A binder for the gammaproteobacterial transcription elongation factor GreAB faces a chemically mixed site, where helices, strands and loops present charged, polar and oily groups together. It must cover the oily ones while replacing the hydrogen bonds that polar ones lose when water is displaced.

Target sequence: MTLLKTAYIEQIITHLEEELHHAMAAANEAHAAATDDQSVAETQYDTLAIEAGYLAHGQSQRAFEYQQGIIAYNTLIKSLEQQTPSEEISLGSVIQLSEDEQQNKWYFLGPAAGGFSFEMDNNHITVITPQSPLGDELVGKVLDDDVNLQLGNKHFDDYITQIL

Starting minibinder, 63 residues: MKRLRVFILTKDGEIRDYDIPAEDGNFEVKGDTYTVSKKELKFPNGTFKEEDIEDLYVRVYEA

All structures here are models, and every verdict on binding is a prediction drawn from a modeled interface, not a measurement. Each variant mutates the incumbent, the best binder so far, and is compared with it. The starting design has no reliable placement on the target.

Problem: With no known contacts to go on, what does Asp19Thr/Asp55Trp/Tyr57Val do in the binder's strands?

Solution: The variant ranks lower and is dropped. Its placement is also uncertain, so contacts cannot explain why.

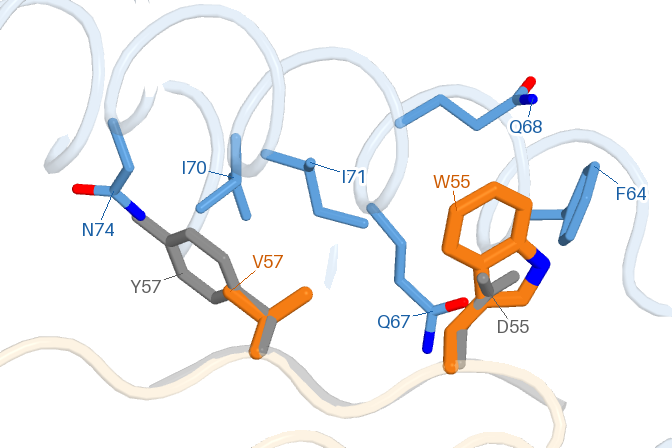
Asp55Trp and Tyr57Val near target Phe64, Gln67 and Ile71, with the old binder overlaid on the new pose, old side chains gray, new ones orange and target residues blue. In every panel, a dashed line is a polar contact in that particular model; the discussion ignores those that don't recur across predictions.

Problem: Binder Phe7 and Arg16, on the first and second strands, have no established partners. How does Phe7Asp/Arg16Phe fare?

Solution: Predicted binding is reduced, and no clear pose emerges. Charging a strand's aromatic position may be costly, but the mutations cannot be separated.

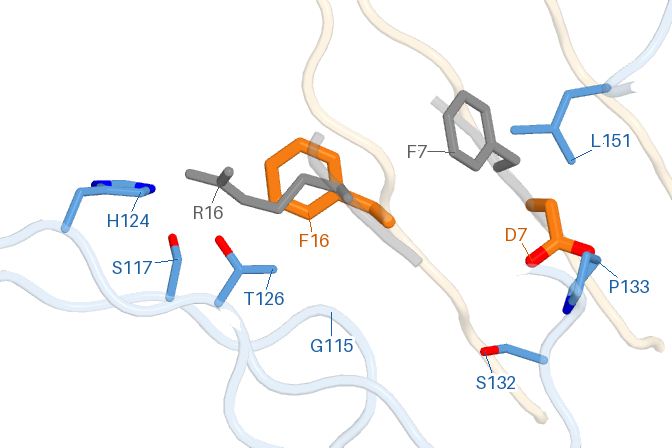
Phe7Asp and Arg16Phe with target Gly115, Ser117, Pro133 and Leu151.

Problem: What follows from Asp55Glu, which lengthens an acid with no defined contacts on the last strand?

Solution: Predicted binding is essentially unchanged, and the incumbent stays. Glu55 lies against target Leu151 and Lys154, without evident benefit.

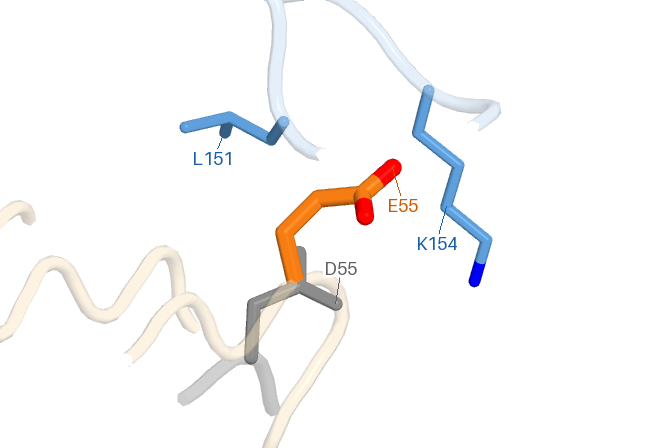
Asp55Glu beside target Leu151 and Lys154.

Problem: Binder Gly13, in the second strand, has no known partner. What about Gly13Glu?

Solution: It is predicted to be neutral and is not kept. The binder's position remains unresolved.

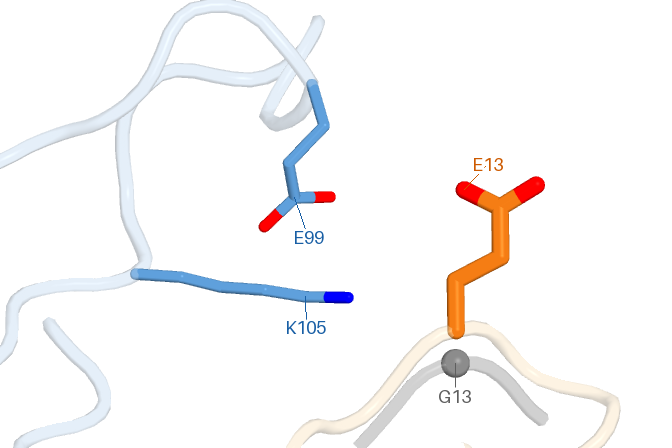
Gly13Glu near target Glu99 and Lys105.

Problem: How does Glu14Phe/Asn45Asp/Asp55Ser, changing two strand residues and a loop residue without assigned contacts, compare?

Solution: The combination is predicted to be deleterious. With neither design securely docked, the cause is unknown.

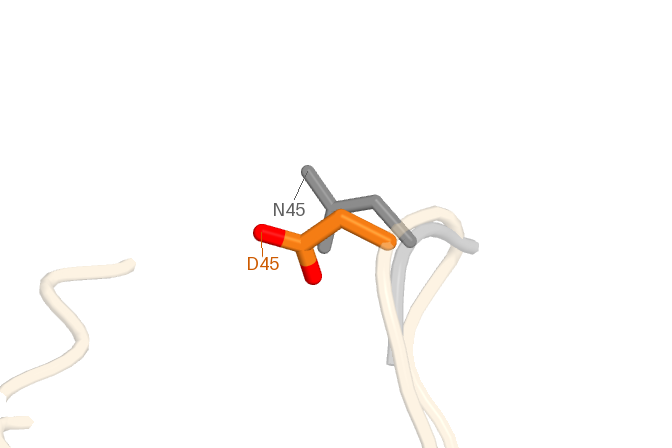
Asn45Asp, with the old binder overlaid on the new pose and no target residue close enough to draw.

Problem: What does Asn45Thr do alone at that still unplaced loop position?

Solution: This variant ranks lower. Threonine's branching might constrain the loop, but there is no dependable interface to check.

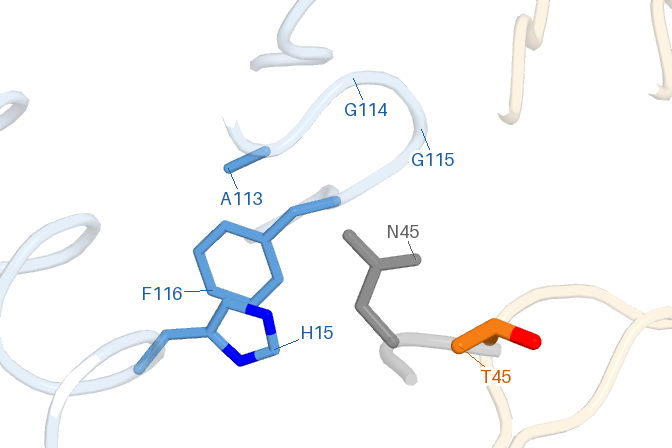
Asn45Thr near target His15, Gly114, Gly115 and Phe116.

Problem: Leu9Glu puts a charge on the first strand, where leucine has no established contact. What happens?

Solution: Predicted binding is improved, and this becomes the incumbent. Glu9 rests against target Lys154 and forms a salt bridge with it. That pairing, impossible for leucine, probably helps settle the binder into a defined pose.

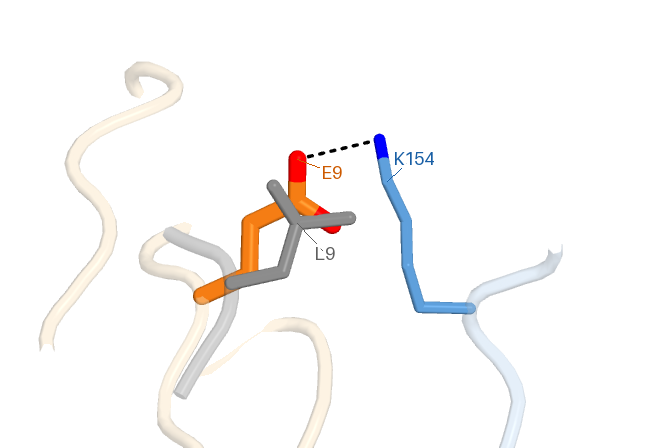
Leu9Glu beside target Lys154.

Problem: Binder Phe7 now contacts target Pro133, Leu151, Lys154 and Phe156, Glu9 pairs with Lys154, and Asp19 touches target Gln131. What comes of Phe7Leu/Glu9Met/Asp19Gly?

Solution: The variant is predicted to bind much more weakly, and its pose becomes uncertain. Losing the ring, the charge and a strand side chain together could each contribute.

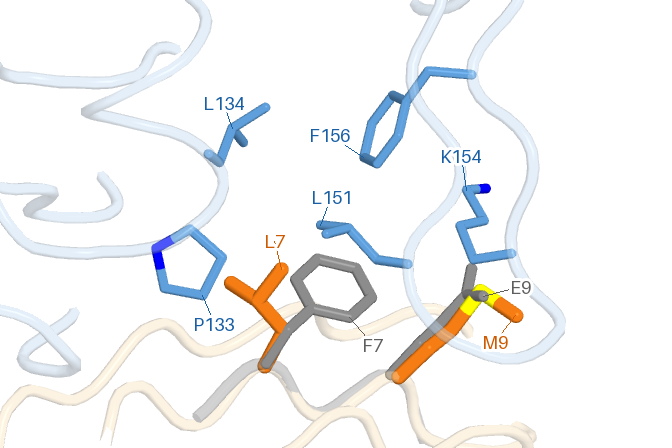
Phe7Leu and Glu9Met overlaid on the incumbent's pose, with target Pro133, Leu151, Lys154 and Phe156.

Problem: Binder Pro44, in a loop, touches target Glu19. How does Pro44Asn perform?

Solution: It is predicted to be damaging. Asn44 hydrogen-bonds to target Arg62 and Tyr66, and binder Phe7, Ile15 and Tyr18 gain contacts, but Phe7 and Glu9 both lose target Lys154. The binder apparently shifts, and the gains may not repay the broken salt bridge.

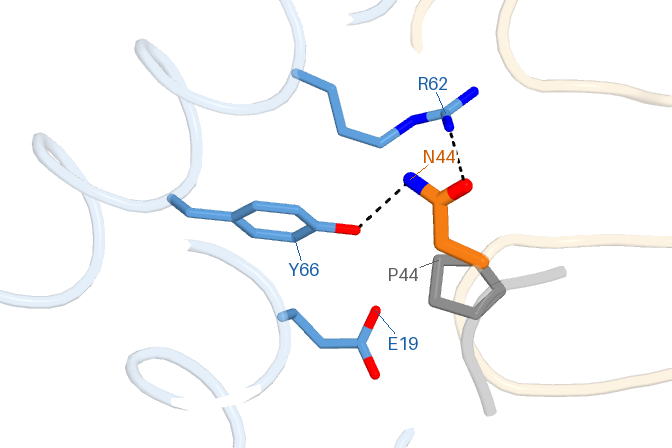
Pro44Asn with target Glu19, Arg62 and Tyr66.

Problem: Binder Asp17 pairs its backbone with target Gly115, nestles among Ile128, Ser132, Pro133 and Leu134, and hydrogen-bonds to Ser132 and the backbone of Leu134 and Gly135. Binder Asp24, in a loop, forms a salt bridge with target Arg62. What does Asp17Asn/Asp24Glu do?

Solution: Predicted binding is sharply reduced, leaving no trustworthy pose. Both mutations look conservative, but one removes a charge and the other displaces one.

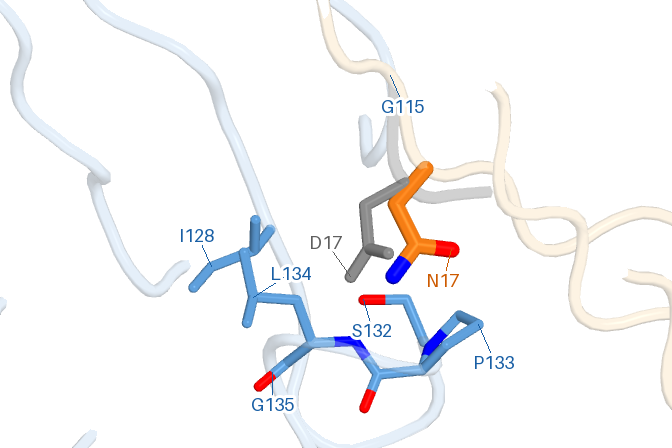
Asp17Asn overlaid on the incumbent's pose, with target Gly115, Ile128 and Ser132 through Gly135.

Problem: Binder Asn45 hydrogen-bonds to the backbone of target Gly115 and touches Phe116. With Asp17 seated as before, how does Asp17Asn/Asn45Ala fare?

Solution: It ranks far lower, without a settled placement. Suspicion falls on the recurring Asp17Asn, although alanine also lacks asparagine's hydrogen-bonding side chain.

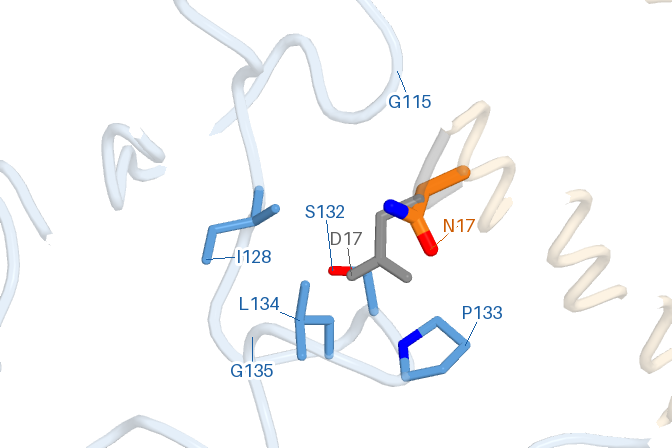
Asp17Asn overlaid on the incumbent's pose, among target Gly115, Ile128, Ser132 and Leu134.

Problem: Binder Glu9 and Asp24 pair with target Lys154 and Arg62, respectively. What is the effect of Glu9Gly/Asp24Asn?

Solution: The pair is predicted to be strongly deleterious, and docking becomes unreliable. Neither replacement can form a salt bridge, a likely cause, though their shares are unknown.

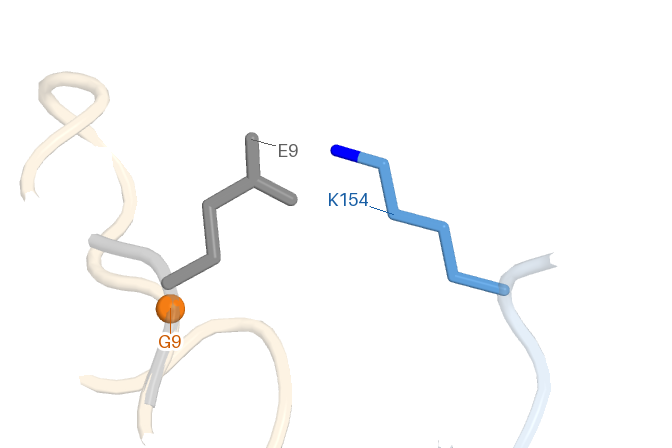
Glu9Gly beside target Lys154.

Problem: What does Phe7Leu do alone, where the ring meets target Pro133, Leu151, Lys154 and Phe156?

Solution: The variant is predicted to bind more weakly. Leu7 keeps Pro133 and Leu151 but misses Lys154 and Phe156. Binder Arg5 gains contacts, while Glu9, Arg16 and Pro44 lose some. Leucine seems too small to span this hydrophobic patch. The earlier triple mutant fell further, suggesting that its other mutations also mattered.

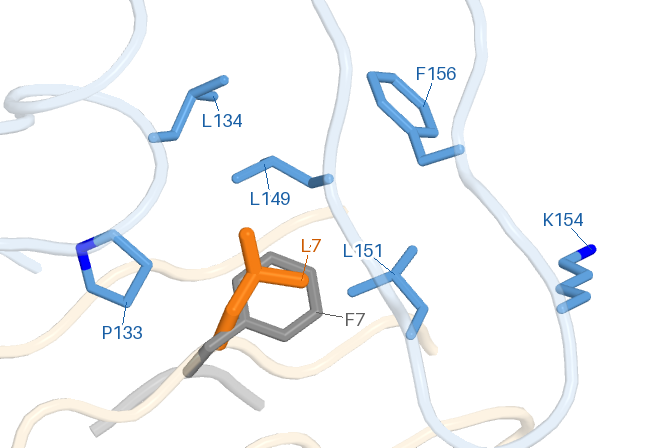
Phe7Leu with target Pro133, Leu151, Lys154 and Phe156.

Problem: Binder Tyr18, on the second strand, lies against target Gly115, while loop residue Glu23 has no lasting contact. How does Tyr18Phe/Glu23Val compare?

Solution: It is predicted to be advantageous, and both mutations are carried forward. Phe18 covers target Gly114 as well as Gly115, while Val23 finds no regular partner. Binder Arg5 reaches target Asp136, and Pro44 leaves target Glu19. Glycines expose flat backbone that may suit a ring without a hydroxyl, but neither mutation is tested alone.

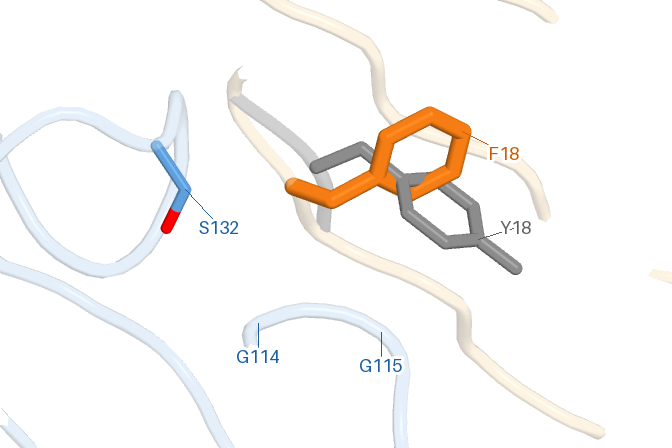
Tyr18Phe with target Gly114, Gly115 and Ser132.

Problem: Binder Glu40, in a strand, has no persistent contact, and Pro44 touches target Arg62. Binder Asp55 meets target Gly152, Asn153 and Lys154, hydrogen-bonding to the backbone of the last two. What about Glu40Asp/Pro44Trp/Asp55Glu?

Solution: This variant is predicted to bind more tightly and becomes the incumbent. Trp44 spreads across target Arg62, Glu65 and Tyr66, with a backbone-mediated hydrogen bond to Arg62, and binder Asp24 gains target Gly58. Asp40 makes no steady contact, and Glu55 stays against Asn153 and Lys154 without the hydrogen bonds. The broad indole on the target's helix is a plausible source of the gain, but it is not isolated.

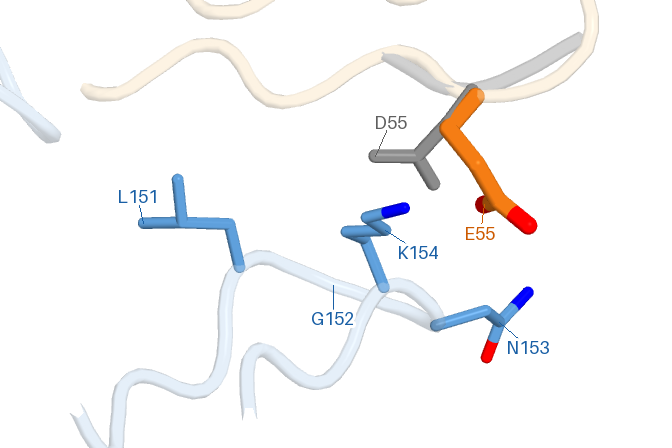
Asp55Glu beside target Leu151 through Lys154.

Problem: Binder Val6, on the first strand, only grazes target Pro133. What follows from Val6Leu?

Solution: Predicted binding drops steeply, and the pose is no longer dependable. So slight a contact does not explain this. Valine favors strands, and the larger leucine may disturb the binder's own packing.

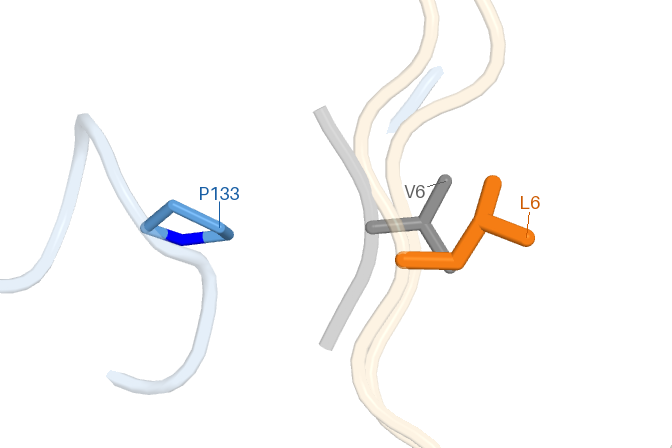
Val6Leu overlaid on the incumbent's pose, beside target Pro133.

Problem: Binder Arg5 forms a salt bridge with target Asp136, hydrogen-bonds to the backbone of Gln131 and touches Pro133. Binder Glu14 just brushes target His124. How does Arg5Glu/Glu14Gln perform?

Solution: It is predicted to be severely damaging. Glu5 retains only Pro133, and Gln14 has no stable partner. Binder Trp44 and Glu55 gain contacts, while Phe7, Ile15 and Asp24 lose some. Placing an acid near target Asp136 is the likelier cause, though both mutations could matter.

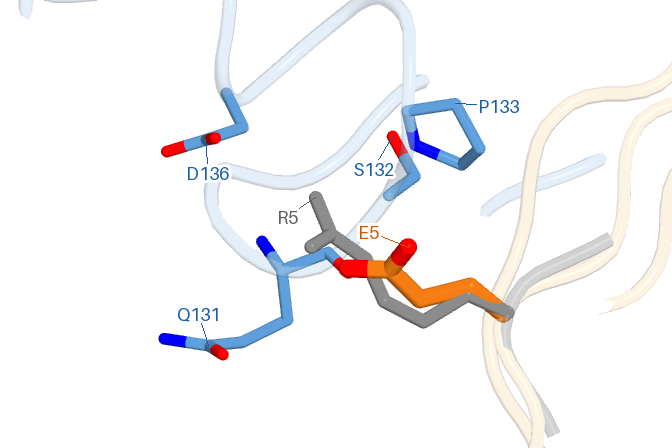
Arg5Glu with target Gln131, Ser132, Pro133 and Asp136.

Problem: Binder Phe7 covers the hydrophobic patch, Arg16 hydrogen-bonds to target Ser117 and the Gly115 backbone, and Glu55 touches target Asn153 and Lys154. What does Phe7Val/Arg16Met/Glu55Tyr do?

Solution: The variant ranks far lower and cannot be placed with confidence. Valine presumably covers less of the patch and methionine cannot donate arginine's hydrogen bonds, but individual effects are unresolved.

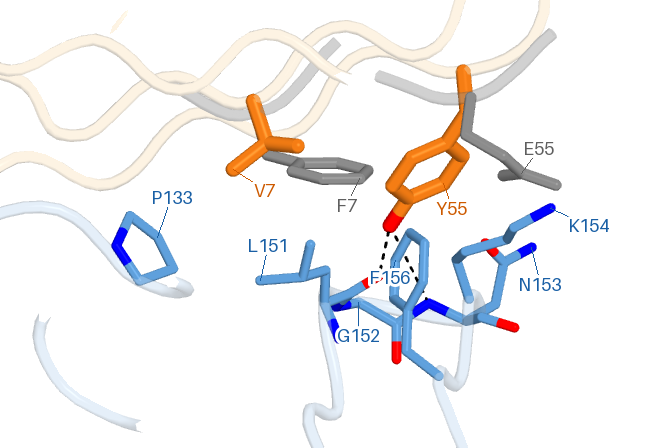
Glu55Tyr and Phe7Val with target Pro133, Leu151, Asn153, Lys154 and Phe156.

Problem: What does Asp17Asn do by itself, where aspartate bonds to target Ser132 and the backbone of Leu134 and Gly135?

Solution: Predicted binding is greatly reduced, and the defined pose disappears. Backbone NH groups at the start of a helix welcome a carboxylate, whereas asparagine lacks the charge and swaps an acceptor for a donor. This could also account for both earlier variants containing Asp17Asn.

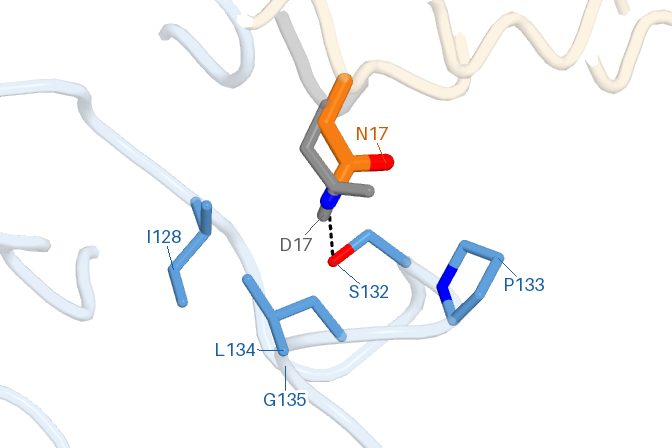
Asp17Asn with target Ile128 and Ser132 through Gly135.

The best design carries Leu9Glu/Tyr18Phe/Glu23Val/Glu40Asp/Pro44Trp/Asp55Glu. It ranks far above the start, with a confidently predicted interface.

Final sequence: MKRLRVFIETKDGEIRDFDIPAVDGNFEVKGDTYTVSKKDLKFWNGTFKEEDIEELYVRVYEA

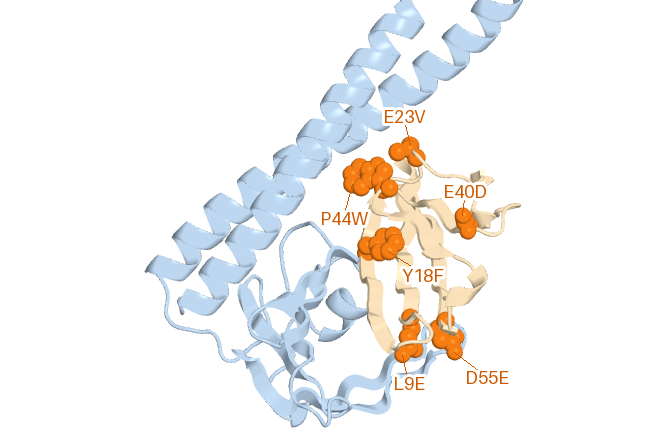
The final complex, with the target pale blue, the binder pale orange and side chains that differ from the start as orange spheres.

The predictions favor a binder with aspartate at 17, capping the target helix at Leu134 and Gly135, phenylalanine at 7, spanning target Pro133, Leu151 and Phe156, and glutamate at 9, opposite target Lys154. Single mutations support each choice.

Combined mutations give less certain support to arginine at 5 facing target Asp136, arginine at 16 bonding to target Gly115 and Ser117, and aspartate at 24 near target Arg62. The same caution applies to phenylalanine at 18 over the target's glycines and tryptophan at 44 against target Arg62, Glu65 and Tyr66.

The predictions disfavor neutralizing Asp17, shrinking Phe7, replacing Val6 with leucine, or trading the Lys154 salt bridge for hydrogen bonds elsewhere. At this site, even a conservative substitution can cost the modeled pose.